# Substitutions in a nanobody against a Prochlorococcus YlxR protein

The target is a YlxR domain-containing protein from Prochlorococcus. Its site combines a strand and neighboring loops with one face of a helix.

Target sequence: MIQQRPVLRICISCRKTYDRKNLLKITKDHKQGIMFHKGMGRSAYICKSNKCYSDSKIKKKLQKALKTFLEPQFIEIFEKEITSYNDYPIEGI

Starting nanobody (VHH): DVQLVESGGGLVQPGGSLRLSCAASESLSPHQLLAWYRQGPGEQRELVAVIAGNGITSYADSVKGRFTISRDNAKNMVYLLMSNLRPEDTAVYYCNRVGAPPWGQGTQVTVSS

Predicted structure:
């Protein structure tokens, strides 16, 4: 579905509200497993900011939001994905 | 449902190499994480390598520098190249999507002198 107005979501780390386009979406899809950006099911949203991705509790928050255990290798993939976004200035509100 | 079939296992000597293959029955989404797992005798299944659709990888510490995961989305294949094999790498190896329930039969890798 294409939205003409911003769709707002809460970042699980800082708990502030942002336009979904500025957040990383992680989903546990019932059939397809854990997916970045896509999928249907339990989802968590995290802002693409150094503060939020370096949250010392991010693994625990993700596991709680997705209701699944996350292996260390997934956390490493997640960290690498977020670092690629931080190569550019972060938009302020 | 997507079926994932592992192959390429066998008996190898320590220091040897082996390439595992995993064939999916349907197209795999580039948004899915694909992984190889292994389960040794009396052990729980553990993740050894994961690959994202954009090619980013991560490995268990015990296999870093020795194992290489790759994927070919056009052929619906996932591979695990194993080098410098050790007896402790002996296990049934499984391919799956991270977090998805159907497991294949796996392929046995035995490293013994």
């Amino acid at each position: 579905m294409i939205q003409q107005r911003p769709v707002l979501r809460i970042c699980i780390s800082c708990r502030k509200t942002y336009d979904r386009k500025n957040l990383l979406k992680i989903t546990k899809d019932h059939k397809q497993g854990i997916m970045f950006h896509k999928g249907m099911g339990r989802s968590a949203y995290i802002c693409k900011s150094n503060k939020c991705y370096s949250d010392s509790k991010i693994k625990k928050k993700l596991q709680k939001a997705l209701k699944t255990f996350l292996e260390p290798q997934f956390i490493e993939i997640f960290e690498k994905e977020i670092t690629s976004y931080n190569d550019y200035p972060i938009e302020g509100i | 449902d997507v079926q994932l079939v592992e192959s390429g296992g066998g008996l190898v000597q320590p220091g040897g190499s082996l390439r595992l293959s995993c064939a999916a029955s349907e197209s795999l989404s580039p948004h899915q994480l694909l992984a190889w797992y292994r389960q040794g005798p009396g052990e729980q299944r553990e993740l050894v390598a994961v690959i994202a659709g954009n090619g980013i990888t991560s490995y268990a510490d015990s296999v870093k520098g020795r194992f290489t995961i790759s994927r070919d989305n056009a052929k619906n294949m996932v591979y695990l190249l194993m080098s410098n094999l050790r007896p402790e790498d002996t296990a049934v190896y499984y391919c799956n999507r991270v977090g998805a329930p159907p497991w294949g039969q796996g392929t046995q890798v035995t490293v013994s002198s």

On the target, Ile34, Met35 and Phe36 lie in the strand, while Gln73, Phe74, Glu76, Ile77, Lys80 and Glu81 lie in the helix. Numbering is sequential along each chain, and residues belong to the nanobody unless marked as the target's. All structures and binding effects here come from computation, with nothing measured experimentally. Each step modifies the current lead, initially the starting design.

1. Ser29→Gly in CDR1 leaves predicted affinity about the same. The serine only grazes target Gln32 and Met35, and glycine makes no steady contact. His31 also loses its backbone-to-backbone hydrogen bond with target Phe36, at no evident cost. The starting design stays.

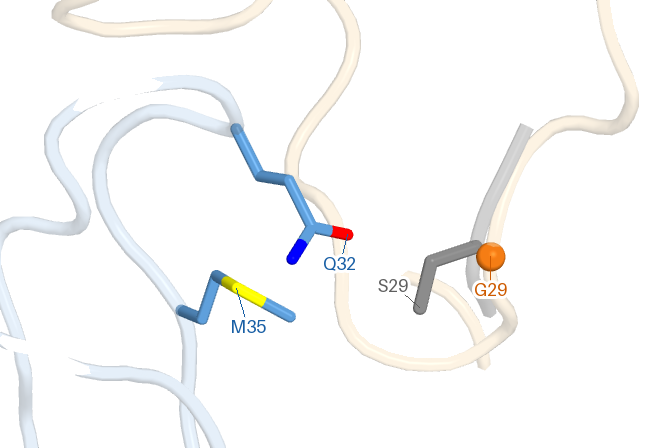
Ser29→Gly near target Gln32 and Met35, with the old side chain gray, the new orange and target residues blue. Dashes in these pictures mark polar contacts in a single prediction; the discussion ignores those that don't recur across predictions.

2. Gln32→Thr in CDR1 and Gly99→Tyr in CDR3 are together expected to make little difference. Thr32 hydrogen-bonds to target Gln32 but gives up the glutamine's packing. Tyr99 rests against target Ile34 and bonds to the backbone of target Phe69 and Glu71. Gains and losses may cancel, and neither substitution is kept.

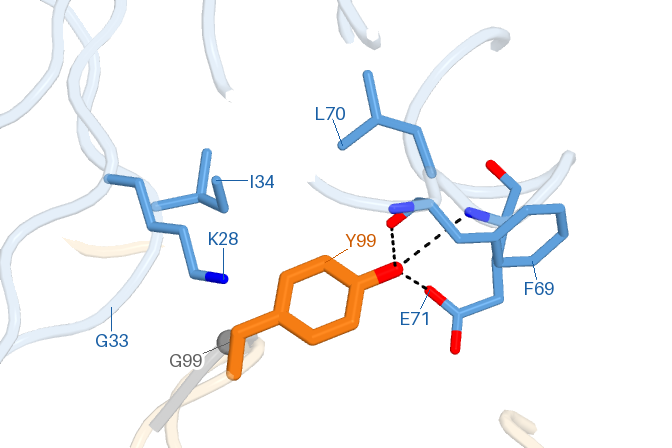
Gly99→Tyr with target Ile34, Phe69 and Glu71.

3. Val98→Asn in CDR3 is predicted to destabilize the complex and is dropped. Valine's backbone hydrogen bond with target Ile34 disappears, and asparagine lies against target Ile34 and Phe74. Losing that bond while placing a polar amide among nonpolar groups could explain the penalty.

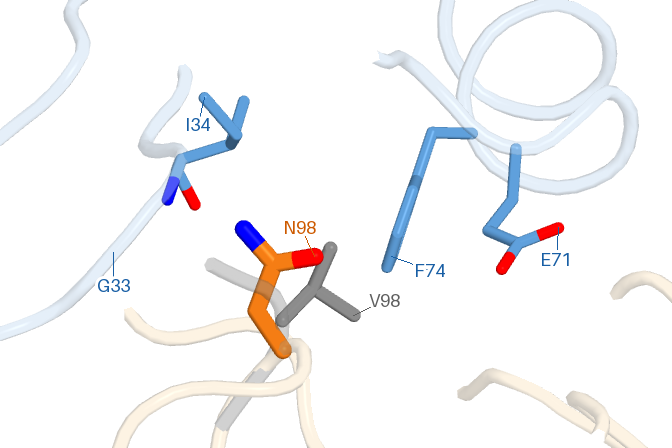
Val98→Asn beside target Ile34 and Phe74.

4. With His31→Glu and Gln32→Thr in CDR1, predicted affinity is essentially unchanged. Glu31 contacts target His37 and Lys38 but lacks histidine's hydrogen bonds to target Phe36, while Thr32 again bonds to target Gln32. This stretch seems to accept alternative contacts, and the current lead stands.

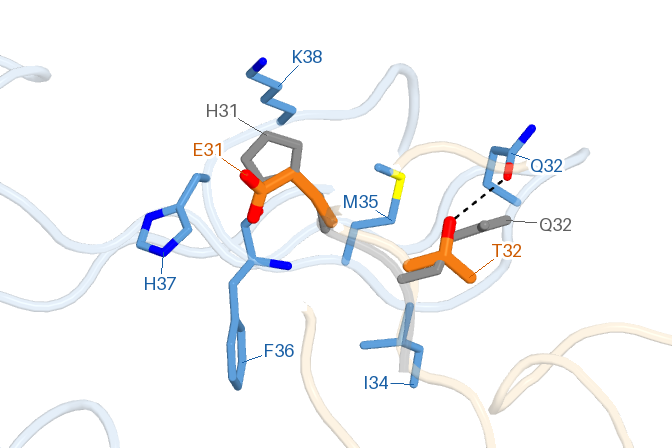
His31→Glu and Gln32→Thr with target Gln32, Phe36, His37 and Lys38.

5. Gln32→Val in CDR1 and Ser58→Ala in CDR2 are predicted to stabilize the complex, and both enter the current lead. Val32 retains packing against target Gln32 and Met35, and Ala58 against target Gln73, Glu76 and Ile77, but each position sheds its hydrogen bonding. Those bonds may not have repaid the cost of stripping water from polar groups. Neither substitution can be credited alone.

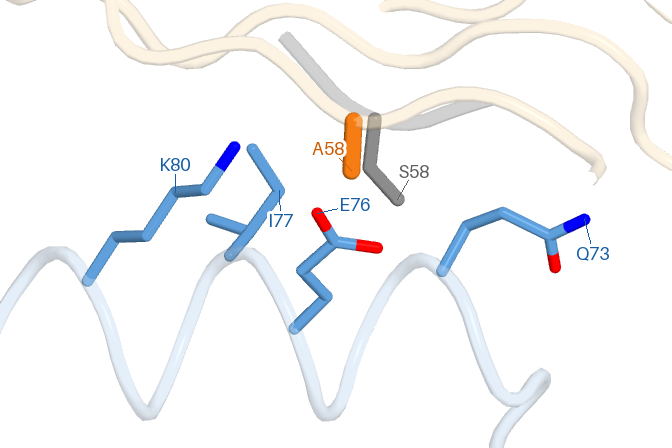
Ser58→Ala facing target Gln73, Glu76 and Ile77.

6. Gly99→Arg in CDR3 is expected neither to help nor to hurt, so glycine stays. Where glycine only brushes the target, arginine reaches target Ile34 and forms a salt bridge with target Glu71. Immobilizing and desolvating a long, charged side chain may offset that attraction.

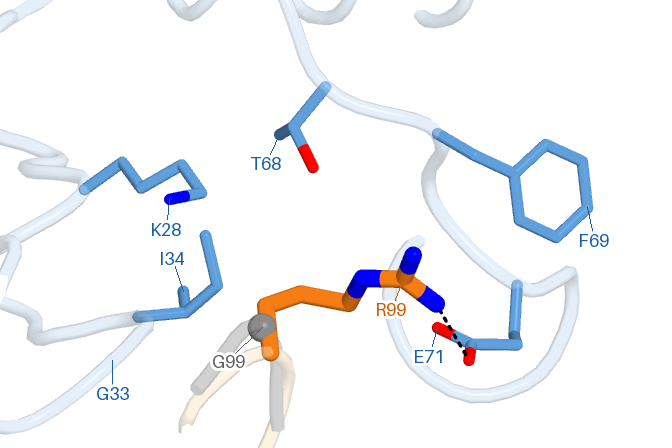
Gly99→Arg with target Ile34 and Glu71.

7. Gly99→Val and Pro101→Val in CDR3 have little effect on predicted affinity and are not retained. Val99 adds packing against target Lys28 and Ile34, while position 101 loses its faint contact with target His30. Again, extra contact at position 99 brings no evident gain.

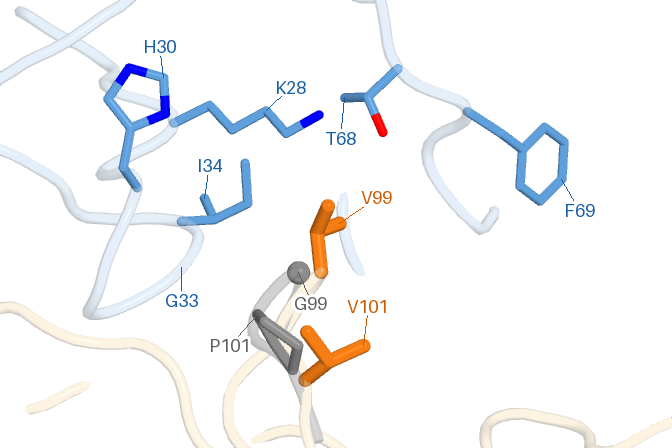
Gly99→Val and Pro101→Val near target Lys28, His30 and Ile34.

8. Leu33→Ile in CDR1 is predicted to be neutral. Both isomers sit against target Phe36 and Phe74, and isoleucine also touches target Ile34. In this background, either shape appears to suit the hydrophobic patch. Leucine remains.

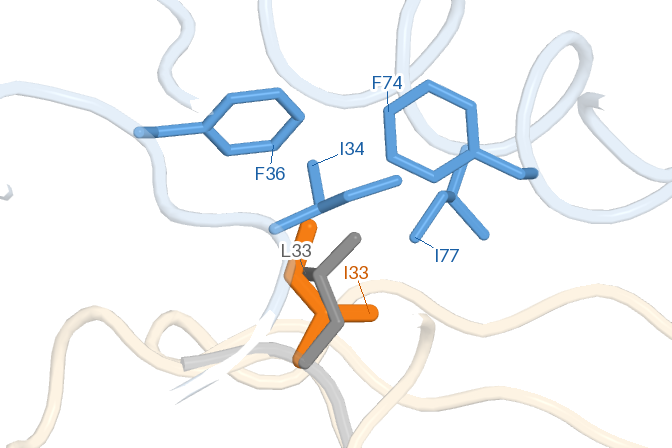
Leu33→Ile among target Ile34, Phe36 and Phe74.

9. Predicted affinity is lower with Ala58→Phe in CDR2, so alanine stays. The ring meets the same target residues, Gln73, Glu76 and Ile77, but contacts shift elsewhere. His31 loses its backbone pairing with target Phe36, and Tyr37 replaces Leu47 against target Glu71. The added bulk may nudge the nanobody into a poorer fit.

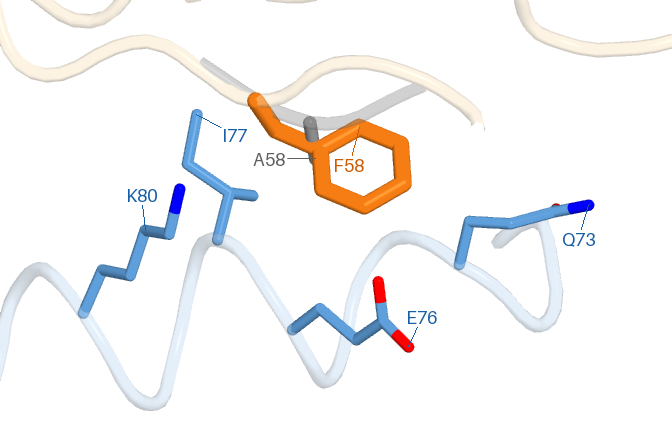
Ala58→Phe facing target Gln73, Glu76 and Ile77.

10. Tyr59→Glu in CDR2 leaves predicted affinity roughly level and is set aside. Both residues only skim target Gln73 and Glu76, so the new charge is probably too peripheral to matter.

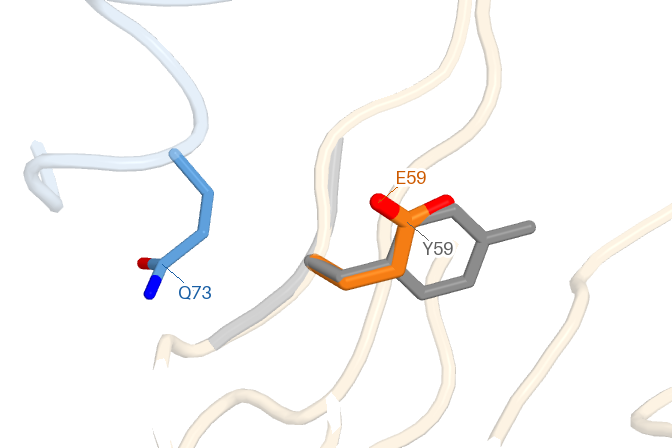
Tyr59→Glu near target Gln73.

11. Val50→Tyr in CDR2 is expected to help and joins the current lead. Tyrosine keeps valine's contacts with target Gln73 and Ile77 and extends to target Phe74. Fuller coverage of this hydrophobic surface plausibly outweighs two lost contacts with target Gln73: a backbone hydrogen bond from framework Leu47 and packing from Ala58.

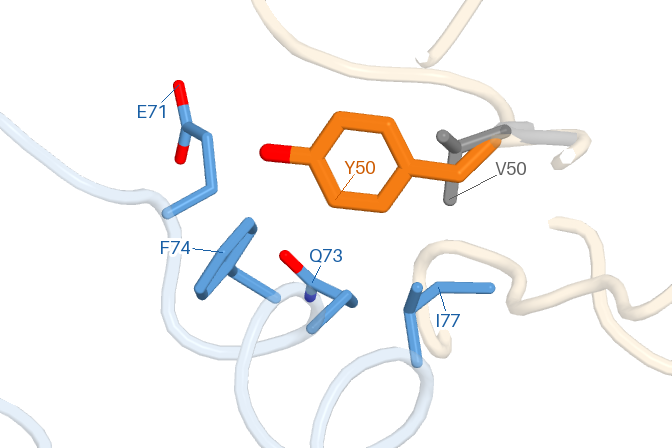
Val50→Tyr with target Gln73, Phe74 and Ile77.

12. Ser29→Asp in CDR1 gives higher predicted affinity and is carried forward. Serine hardly engages the target, whereas aspartate lies against target Met35 and Lys38 and forms a salt bridge with that lysine. Pro30 also gains contact with target Pro89 and Glu91. These gains apparently outweigh the nearby negative charge of target Glu91 and a lost hydrogen bond from His31 to target Phe36.

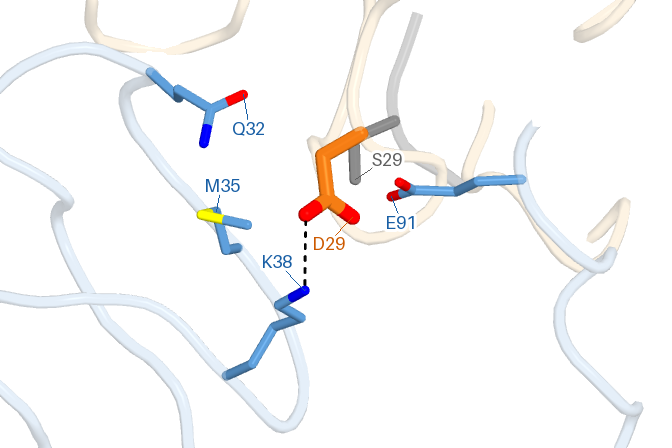
Ser29→Asp with target Met35, Lys38 and Glu91.

13. Pro30→Ile and Leu33→Gly in CDR1 are predicted to destabilize the complex severely, and both are discarded. In the current lead, Pro30 touches target Pro89 and Glu91, while Leu33 pairs its backbone with target Ile34 and nestles among target Ile34, Phe36, Phe74 and Ile77. The variant cannot be placed reliably on the target. Removing leucine's hydrophobic side chain is a plausible cause, though the two changes are not separated here.

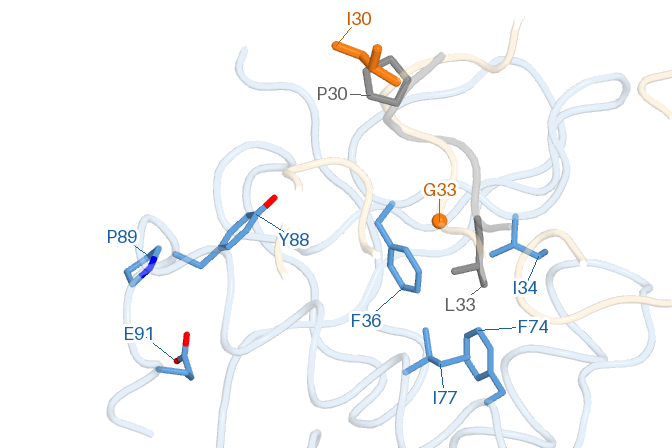
Pro30→Ile and Leu33→Gly with target Phe36, Phe74, Pro89 and Glu91.

14. Leu33→Phe is expected to hurt greatly and is rejected. Phenylalanine keeps the backbone bond and the contacts with target Phe36, Phe74 and Ile77, but loses packing against target Ile34. Pro30 also leaves target Pro89 and Glu91, and His31 leaves target Tyr88, suggesting that the larger ring displaces CDR1.

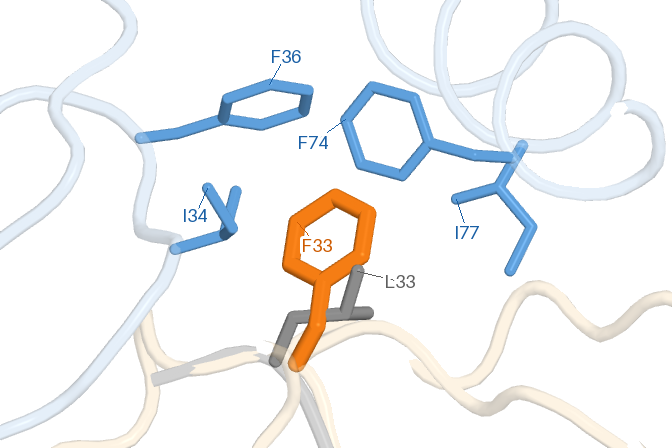
Leu33→Phe among target Ile34, Phe36, Phe74 and Ile77.

15. Tyr59→Phe in CDR2 makes no appreciable difference to predicted affinity. With or without its hydroxyl, the residue makes only glancing contact with target Gln73 and Glu76. The current lead keeps tyrosine.

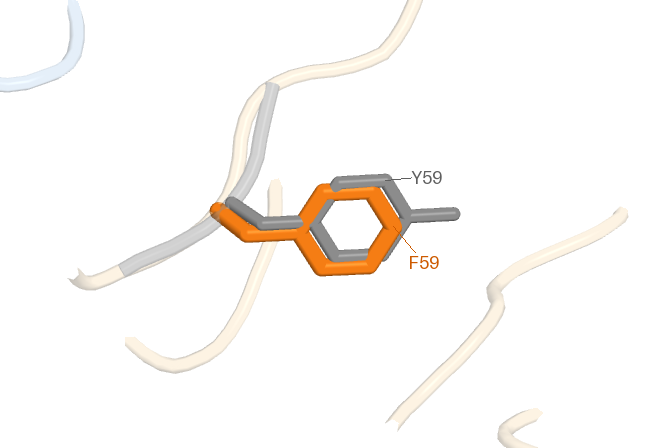
Tyr59→Phe, with no target residue close enough to draw.

16. Predicted affinity is far lower with Tyr59→Ser in CDR2 and Arg97→Tyr in CDR3, and neither is kept. Tyr97 still touches target Gln32 but lacks arginine's hydrogen bond to the backbone of target Lys31. CDR1 also loses contacts with target Tyr88, Pro89 and Glu91. Earlier tolerance at position 59 points toward the arginine's loss, although serine could contribute.

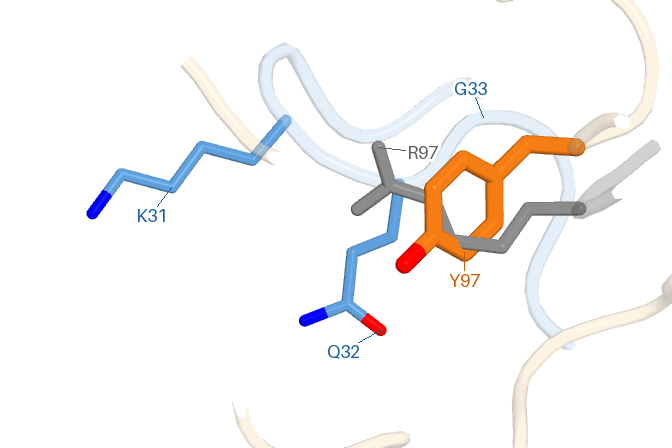
Arg97→Tyr beside target Lys31, Gln32 and Gly33.

17. Leu33→Lys in CDR1 and Arg97→Gln in CDR3 are predicted to destabilize the complex greatly, so the current lead stands. No dependable bound arrangement emerges, leaving the new contacts unknown. Lysine would bring charge into leucine's hydrophobic patch, and the shorter glutamine might not reach target Lys31. Either or both could be responsible.

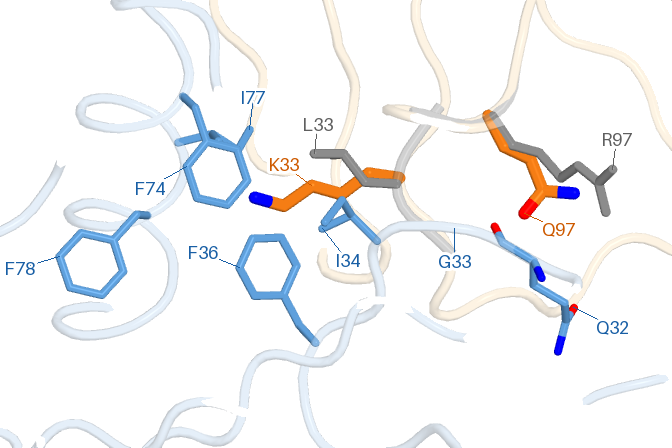
Leu33→Lys and Arg97→Gln laid onto the earlier design's pose, with target Gln32, Ile34, Phe36 and Phe74.

18. Pro30→Met in CDR1 is expected to leave binding much as it is, and proline stays. Methionine gives up the contacts with target Pro89 and Glu91 and merely grazes target Tyr88, which suggests that proline's packing is dispensable.

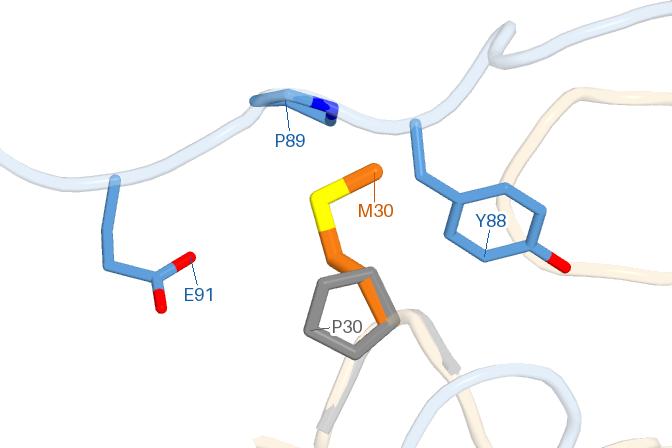
Pro30→Met near target Tyr88, Pro89 and Glu91.

19. Leu33→Ile, now in a lead carrying Tyr50 and Asp29, gives much lower predicted affinity and is dropped. Isoleucine keeps the backbone bond with target Ile34 but trades target Ile77 for target Met35. His31 loses its backbone pairing with target Phe36, and Pro30 loses its packing. The same substitution is neutral in step 8, so the remodelled interface may be less able to accommodate branching close to the backbone.

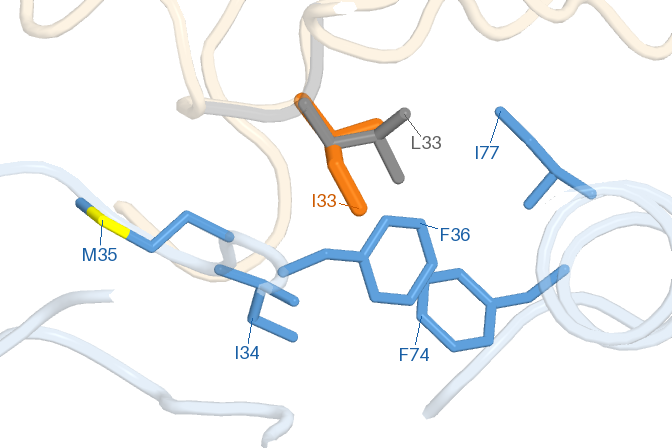
Leu33→Ile with target Ile34, Met35, Phe36, Phe74 and Ile77.

The best design is the lead from step 12, carrying Ser29→Asp, Gln32→Val, Val50→Tyr and Ser58→Ala. Its predicted affinity is far higher than the starting design's, and its interface is modelled with confidence.

Final nanobody: DVQLVESGGGLVQPGGSLRLSCAASESLDPHVLLAWYRQGPGEQRELVAYIAGNGITAYADSVKGRFTISRDNAKNMVYLLMSNLRPEDTAVYYCNRVGAPPWGQGTQVTVSS

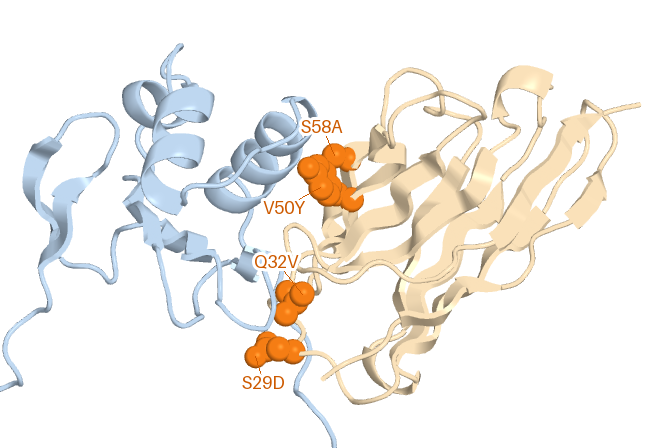
The final complex, with the target pale blue, the nanobody pale orange and substituted side chains as orange spheres.

The predictions favor a binder that covers the hydrophobic patch of target Ile34, Phe36, Phe74 and Ile77, with leucine at position 33 and tyrosine at 50. Backbone hydrogen bonds from His31, Leu33 and Val98 run along the target strand. Around this core, they favor aspartate at 29 opposite target Lys38, and valine at 32 together with a small alanine at 58. Arg97 seems worth keeping, though it is only changed in paired substitutions.

Positions 30, 59 and 99 tolerate several alternatives without a predicted gain. The predictions argue against a bulky ring at 58, asparagine at 98, and replacing Leu33 in the final interface, even with its isomer.